Engineer: The target is an Rha family transcriptional regulator from Flavobacteriaceae, possibly just one domain of it, and the binder is a nanobody.

Target sequence: MATMDITLINDCITSRDLAEFTRKRHSDVLRDIREMEKSWKNYTKRSFSLSDYNDRTGRKQPMYKLEKREILFILSKYDDELRAMIIIRLDHLEQKEKERVRIMEIELSYVDNRSDIEERHPKRKW

Starting nanobody: QVQLQESGGGLVQAGGSLRLSCTVSGRTSDIFALGWFRQAAGKGREFVAAMIWRTGSTYHTDSVKGRFTISKDSAKNTMYLQMNSLKPEDTAVYYCAHIDEVNDLYPEENYDNWGQGTQVTVSS

Here is the predicted structure of the unmutated complex.
């Protein structure tokens, strides 16, 4: 399966685009997205957006219009490496946030300890 | 599990109007779209119009654009087909049907369940 560069996704893509990227029939992609939407909706309380396209006979048809997070959710089903990368990236970001909070707590503790040190070592009049 | 009931058919003179109703009951929470098809004597069933239930988006075959309007009353779980400027070639049994998944709306084989149909006859 062709690898999509997730860092370059700034706009929505359609279920037809996804079918092209995954080399699947659009009808198969629609079925997969519909099934995955159930979990997405239960968790996020949001349905995937719909859009229209013109089929080869010129008639208007519905399809899905997917945002970046929805694309990642759906593609992670098809691509084990993508799914692993997302999990590892999440862990990395969580560790960076924990370290940021730890540093902030140390800085606040240092300010408190300076106040305590000044009380323990009274200033002299000289 | 979904039950569909059409009503509103009858005999009308050319240029007249009819409003068809399709009442939906049973497990309706999964419905993606409702559609109208018609079958003239000796012919296959053909797509007339459809509506995406969640969004209200509508789709019509070219021969009925401007004459037929599809609408809904969500409180009554009812879809309507307002048919104006009727022509003898509109004579057919009209069926409503539902589809539970995002798919091509025009092929009849994509629809999951059908009503029994209502006869519309347009005299010249």
């Amino acid at each position: 399966m062709a690898t999509m560069d997730i860092t370059l996704i700034n706009d929505c893509i359609t279920s037809r685009d996804l079918a092209e990227f995954t080399r699947k029939r659009h009808s198969d992609v629609l079925r997969d997205i519909r099934e995955m939407e159930k979990s997405w909706k239960n968790y996020t309380k949001r349905s995937f957006s719909l859009s229209d396209y013109n089929d080869r006979t010129g008639r208007k048809q519905p399809m899905y219009k997917l945002e970046k997070r929805e694309i990642l959710f759906i593609l992670s089903k098809y691509d084990d490496e993508l799914r692993a990368m997302i999990i590892i990236r999440l862990d990395h970001l969580e560790q960076k946030e924990k370290e940021r909070v730890r540093i902030m707590e140390i800085e606040l503790s240092y300010v408190d300890n300076r106040s305590d040190i000044e009380e323990r070592h009274p200033k002299r009049k000289w | 599990q979904v039950q569909l009931q059409e009503s509103g058919g009858g005999l009308v003179q050319a240029g007249g109007s009819l409003r068809l109703s399709c009442t939906v009951s049973g497990r309706t929470s999964d419905i993606f779209a409702l559609g109208w098809f018609r079958q003239a004597a000796g012919k296959g069933r053909e797509f007339v119009a459809a509506m995406i239930w969640r969004t209200g988006s509508t789709y019509h075959t070219d021969s009925v654009k401007g004459r037929f309007t599809i609408s809904k009353d969500s409180a009554k779980n009812t879809m309507y087909l307002q048919m104006n400027s009727l022509k003898p070639e509109d004579t057919a049994v009209y069926y409503c049907a539902h589809i539970d998944e995002v798919n091509d709306l025009y092929p009849e084989e994509n629809y999951d369940n059908w009503g029994q149909g209502t006869q519309v006859t347009v005299s010249s």

Where is the site?

Analyst: It spans a helical stretch of the target from Leu30 to Lys38, a loop carrying Ser47 and Phe48, and strands that include Leu50, Asp52 and Arg59 through Tyr64. Numbering is sequential along each chain, not by an antibody scheme. All structures and binding outcomes here are computed estimates, and none has been measured.

Engineer: The starting nanobody is our working design. Does mutating its leucine 105 to glycine and proline 107 to tyrosine gain or lose affinity?

Analyst: It is predicted to lose affinity. In CDR3, Leu105 rests against target Pro62 and its backbone hydrogen-bonds to Gln61, while Pro107 makes no steady contact. The mutant has no reliable placement on the target. Both mutations could loosen the loop, but their effects can't be separated.

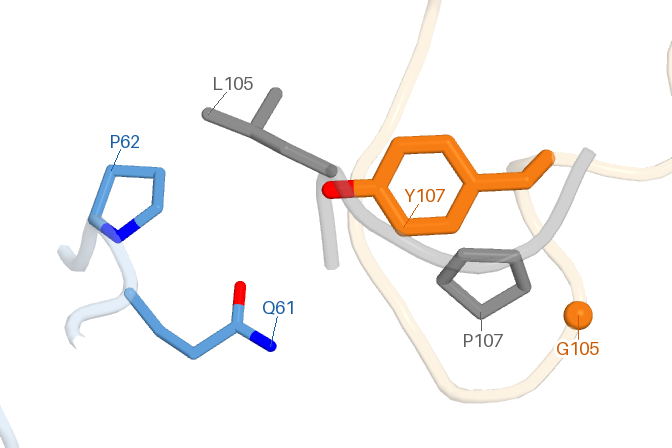
Leucine 105 to glycine and proline 107 to tyrosine are overlaid on the earlier pose near Gln61 and Pro62, with old side chains gray, new ones orange and target residues blue. Throughout, dashed lines are the polar contacts of just the one model drawn; some don't hold up in repeat predictions, and the text doesn't count them.

Engineer: Do asparagine 103 to glutamate and aspartate 104 to histidine affect binding?

Analyst: They seem to: predicted binding weakens. Binder Asn103 only grazes the target, while Asp104 hydrogen-bonds to target Gln61 and sits near the like charge of Asp55. The mutant's position is uncertain, so contacts can't show which mutation is responsible.

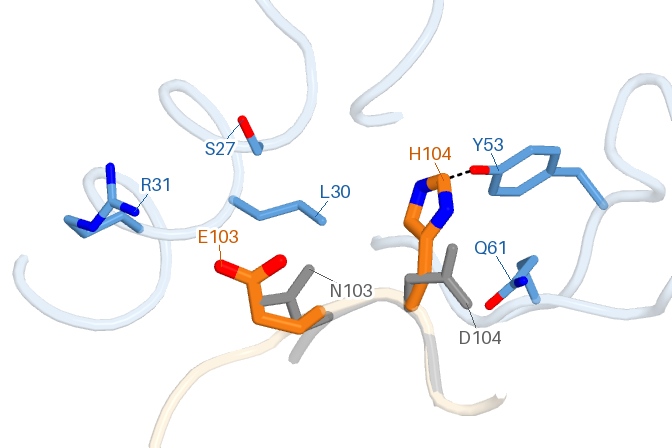
Asparagine 103 to glutamate and aspartate 104 to histidine appear with target Leu30, Arg31, Tyr53 and Gln61.

Engineer: Is arginine 54 to isoleucine with tyrosine 106 to threonine an improvement?

Analyst: No, it is a large predicted step backward, with no dependable pose. Arg54 in CDR2 hydrogen-bonds to the backbone of target Phe48, which an isoleucine side chain cannot do. Tyr106 lies along target Arg59, Lys60 and Gln61 and hydrogen-bonds to the Lys60 backbone. Either loss could matter.

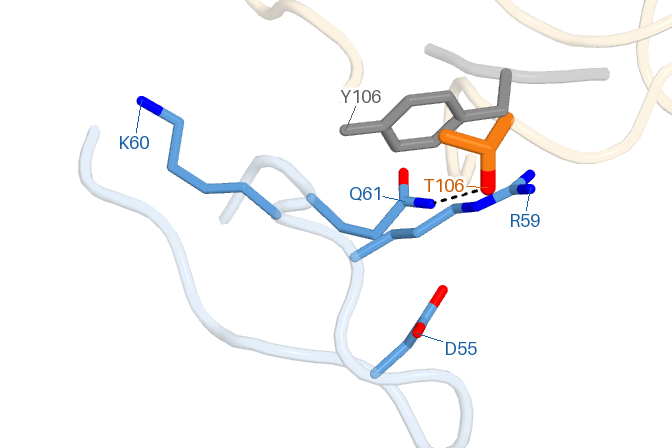
Tyrosine 106 to threonine is shown with target Asp55, Arg59, Lys60 and Gln61.

Engineer: Does affinity rise or fall with phenylalanine 32 to tyrosine and tyrosine 59 to tryptophan?

Analyst: Predicted affinity falls sharply, and the mutant can't be placed with confidence. Phe32 in CDR1 touches target Pro62. Tyr59 in CDR2 covers target Lys60 through Pro62 and hydrogen-bonds to Asp52. Tryptophan is bulkier and lacks the hydroxyl, but the new hydroxyl at 32 could also be at fault.

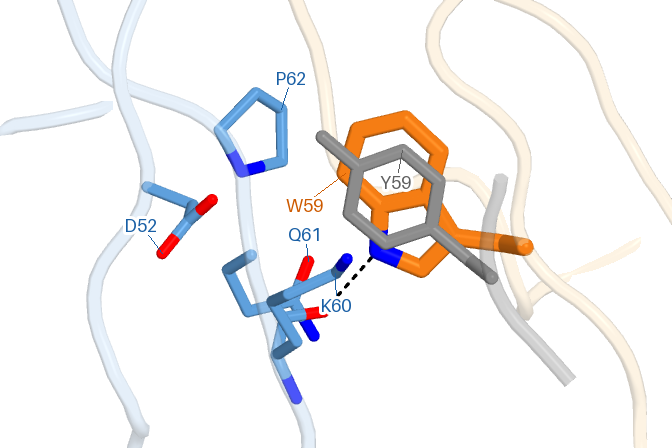
Tyrosine 59 to tryptophan is shown with target Asp52, Lys60, Gln61 and Pro62.

Engineer: Does leucine 105 to tyrosine alter binding?

Analyst: Apparently so: modelled binding weakens. Leucine's contact with target Pro62 gives way to an uncertain pose. A rigid, polar-tipped ring may fit poorly where the branched side chain sits.

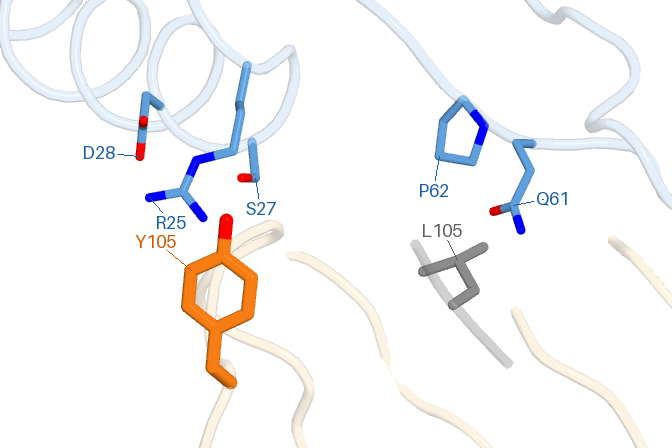
Leucine 105 to tyrosine is overlaid on the earlier pose near target Arg25, Ser27, Asp28, Gln61 and Pro62.

Engineer: Would tyrosine 59 to proline with valine 102 to lysine beat the working design?

Analyst: No, it is predicted to be far worse, and no clear pose emerges. Proline removes the ring and hydroxyl that meet the target's strands. Binder Val102 nestles against target Leu30 and Tyr64, so lysine would bring charge into a hydrophobic patch. Both are plausible causes.

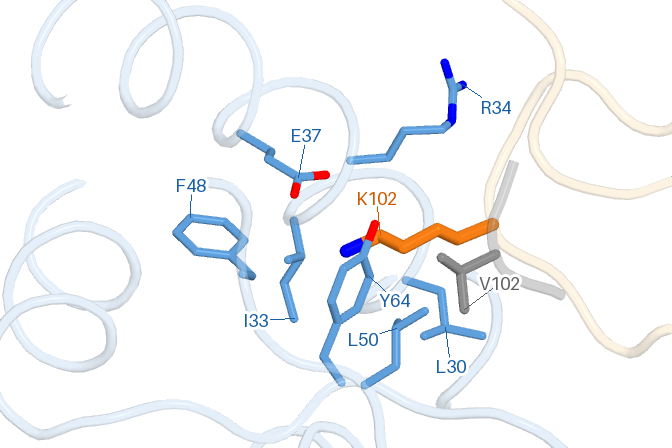
Valine 102 to lysine is overlaid on the earlier pose among target Leu30, Arg34, Phe48, Leu50 and Tyr64.

Engineer: Is leucine 105 to aspartate a gain or a loss?

Analyst: A large predicted loss, without a trustworthy pose. A short, charged side chain is probably a poor substitute for leucine against the nonpolar ring of target Pro62.

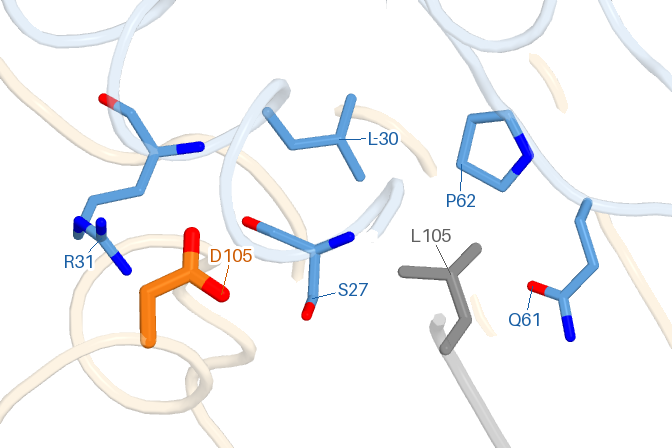
Leucine 105 to aspartate is overlaid on the earlier pose near target Leu30, Arg31, Gln61 and Pro62.

Engineer: Does tyrosine 106 to glycine make a difference?

Analyst: It seems to: computed binding weakens greatly, and the placement becomes unreliable. Glycine leaves no side chain to lie along target Arg59 through Gln61, and it may make the loop floppier.

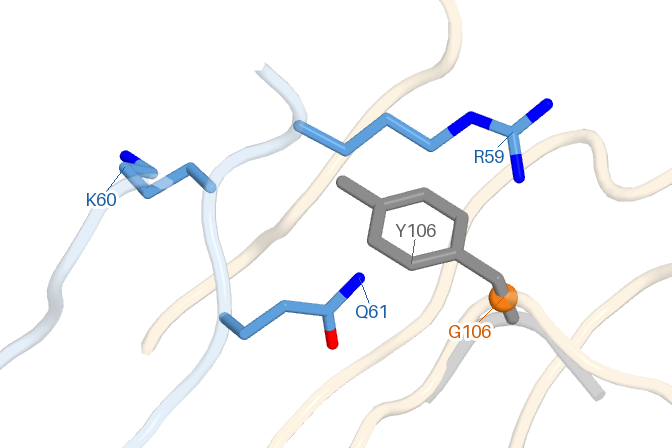
Tyrosine 106 to glycine is shown with target Arg59, Lys60 and Gln61.

Engineer: Is tyrosine 106 to arginine an improvement?

Analyst: No, it is a large predicted setback, also without a settled pose. Arginine is long enough to reach the strand that tyrosine covers, but it would put a positive charge beside target Arg59 and Lys60, which probably repel it.

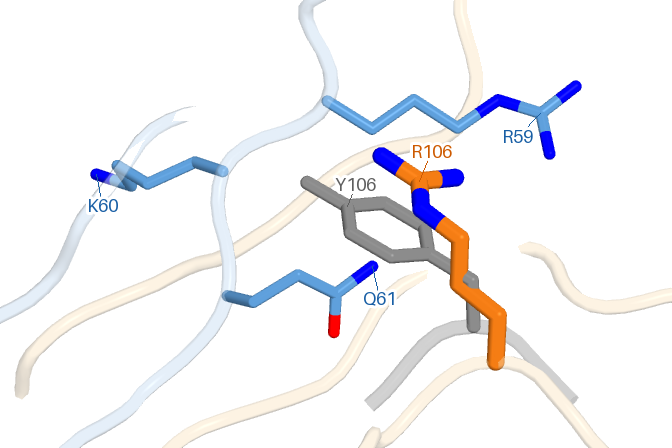
Tyrosine 106 to arginine is shown beside target Arg59, Lys60 and Gln61.

Engineer: Does tyrosine 106 to aspartate gain or lose affinity?

Analyst: Neither, as predicted affinity is about the same. Asp106 gives up the ring's contacts but forms a salt bridge with target Arg59 and a hydrogen bond to Gln61, while approaching the like charge of Asp55. Binder Asp104 switches its hydrogen bond from target Gln61 to Tyr53. The gains and losses appear to cancel, and Tyr106 stays.

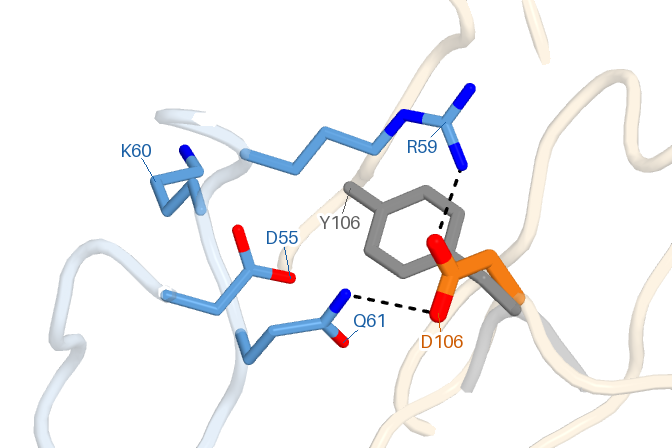
Tyrosine 106 to aspartate is shown with target Asp55, Arg59, Lys60 and Gln61.

Engineer: Does leucine 105 to phenylalanine affect binding?

Analyst: It appears to: predicted binding is much weaker, with no convincing pose. Phenylalanine is hydrophobic like leucine, so taken with the tyrosine and aspartate mutants, this suggests that the spot beside target Pro62 depends on shape as well as nonpolar character.

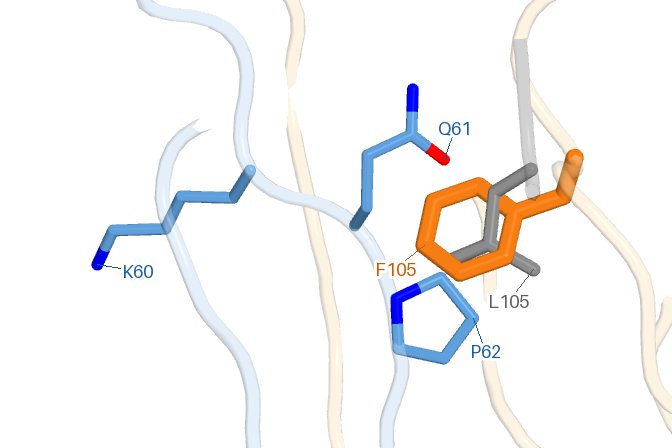
Leucine 105 to phenylalanine is shown with target Lys60, Gln61 and Pro62.

Engineer: Does asparagine 103 to glycine with aspartate 104 to asparagine improve on the working design?

Analyst: Yes, it is a predicted improvement and becomes the working design. Gly103 still only brushes the target. Asn104 keeps the hydrogen bond to target Gln61 without a negative charge near Asp55, and binder Ile52 gains contact with target Leu50. Removing that charge while keeping aspartate's shape, which histidine does not keep, may help. Glycine's flexibility could contribute too, so neither mutation gets sole credit.

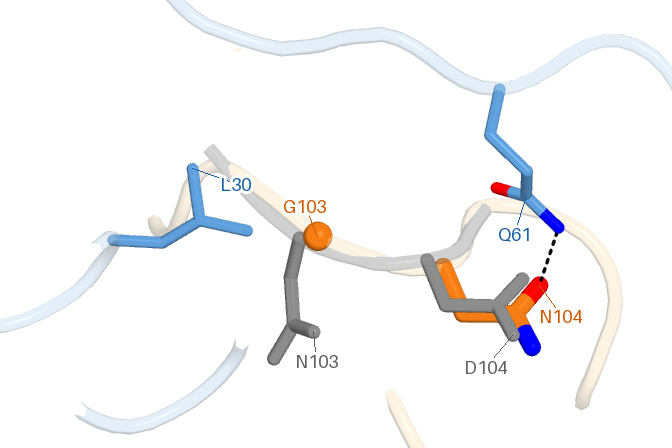
Asparagine 103 to glycine and aspartate 104 to asparagine appear with target Leu30 and Gln61.

Engineer: From there, does phenylalanine 32 to arginine raise or lower affinity?

Analyst: It lowers predicted affinity. Phe32 now rests on target Leu50 and Pro62. Arg32 trades those contacts for a salt bridge with target Glu37, but lies against the like-charged Arg34. Binder Asp30 loses its backbone hydrogen bond to Arg34, and binder Val102 shifts from target Leu30 toward Pro62. The salt bridge apparently doesn't repay these costs.

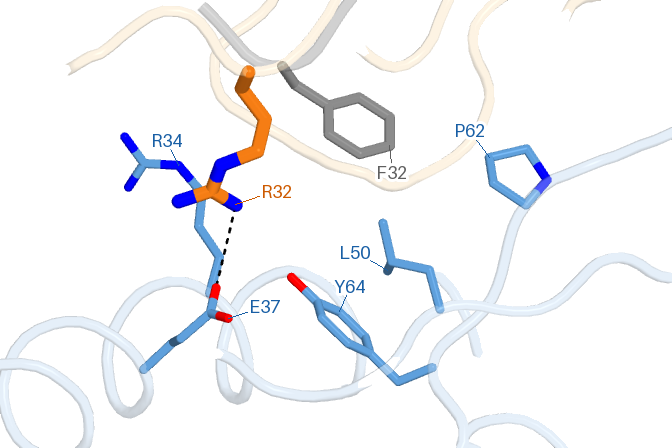
Phenylalanine 32 to arginine is shown with target Arg34, Glu37, Leu50, Pro62 and Tyr64.

Engineer: Does threonine 58 to glutamine change binding?

Analyst: It seems to: predicted binding improves, and the mutation is carried forward. Thr58 in CDR2 makes a backbone hydrogen bond to target Lys60, whereas Gln58 only skims that residue. Binder Phe32 gains contact with target Arg34, so the effect may be indirect, but the local contacts don't explain it.

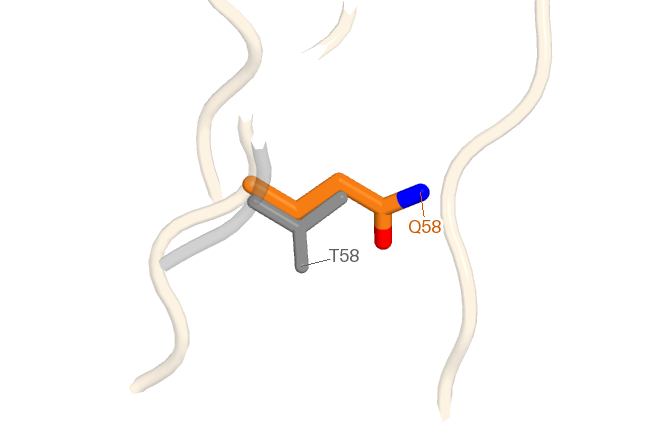
Threonine 58 to glutamine is shown, with no target residue near enough to draw.

Engineer: Is tyrosine 106 to glutamine better than this working design?

Analyst: No, it is a predicted step backward. Gln106 touches target Arg59 and hydrogen-bonds to Gln61, but loses the broader contact along the strand and the bond to the Lys60 backbone. Unlike aspartate, it has no salt bridge to offer, which may be why it falls short.

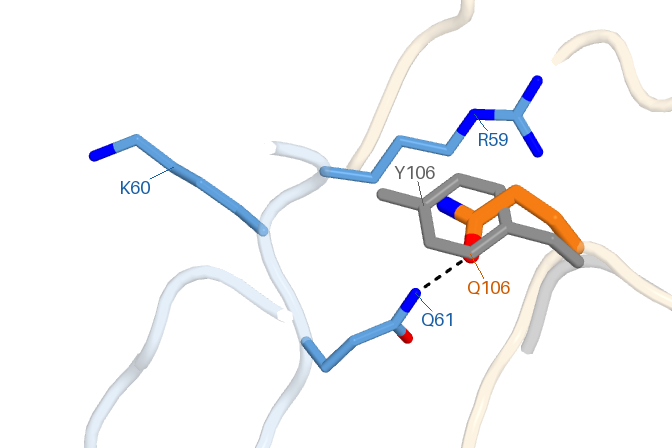
Tyrosine 106 to glutamine is shown with target Arg59, Lys60 and Gln61.

Engineer: Does threonine 55 to serine gain or lose affinity?

Analyst: It is expected to lose affinity. Thr55 in CDR2 lightly touches target Leu50, while serine makes no lasting contact. Binder Phe32 also loses contact with target Arg34, and binder Arg54 with target Ser47. Threonine's methyl group may help seat the surrounding loops.

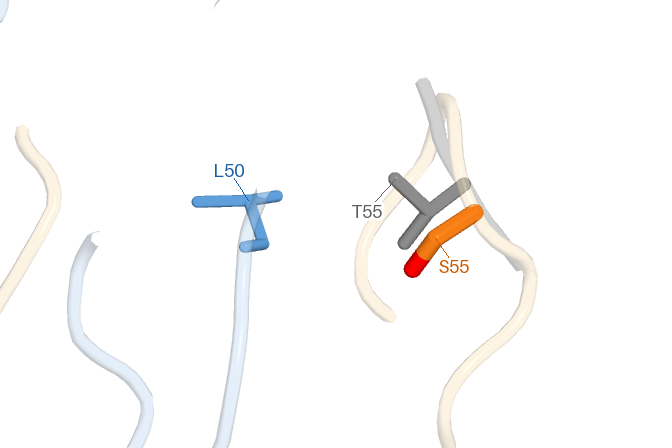
Threonine 55 to serine is shown beside target Leu50.

Engineer: Does valine 102 to isoleucine affect binding?

Analyst: It appears to: modelled binding improves, making this the working design. Ile102 keeps valine's contacts with target Leu30 and Tyr64 and also reaches Arg34, Pro62 and Met63. The extra carbon probably fills the space between helix and strand more completely.

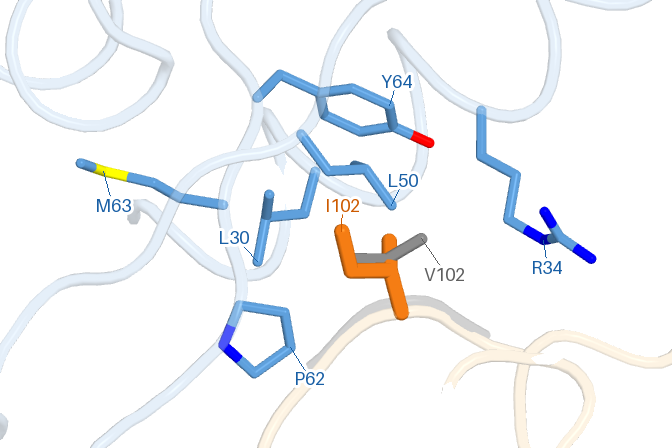
Valine 102 to isoleucine is shown among target Leu30, Arg34, Leu50, Pro62, Met63 and Tyr64.

Engineer: Which design is best overall?

Analyst: That one, carrying Gln58, Ile102, Gly103 and Asn104. It is predicted to bind far better than the start, though its modelled interface is only moderately confident. In that model, Gln58 does make the backbone hydrogen bond to target Lys60, and binder Arg54 forms a salt bridge with target Glu37.

Final nanobody: QVQLQESGGGLVQAGGSLRLSCTVSGRTSDIFALGWFRQAAGKGREFVAAMIWRTGSQYHTDSVKGRFTISKDSAKNTMYLQMNSLKPEDTAVYYCAHIDEIGNLYPEENYDNWGQGTQVTVSS

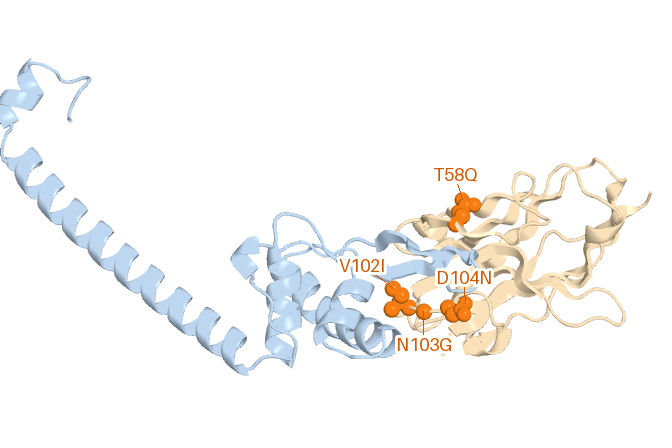
The whole final complex shows the target in pale blue, the binder in pale orange and the side chains that differ from the start as orange spheres.

Engineer: So what does this target want from a binder?

Analyst: The predictions favor nonpolar side chains around target Pro62, Leu30 and Leu50: the binder's Phe32, Ile52, Ile102 and Leu105, helped by the methyl of Thr55. Along the target's Arg59 to Pro62 strand, they favor tyrosines at binder positions 59 and 106, combining ring contact with hydrogen bonds, although aspartate does about as well at 106. Neutral Asn104 paired with Gly103 is favored near target Gln61, as is Gln58 for less clear reasons. Binder Arg54 supplies polar contacts, but the evidence for it and Tyr59 comes only from double mutants.

The predictions argue against positive charge at binder position 32 or 106, where target arginines lie close, against glycine or glutamine at 106, against aromatic or acidic replacements for Leu105, and against trimming Thr55 to serine.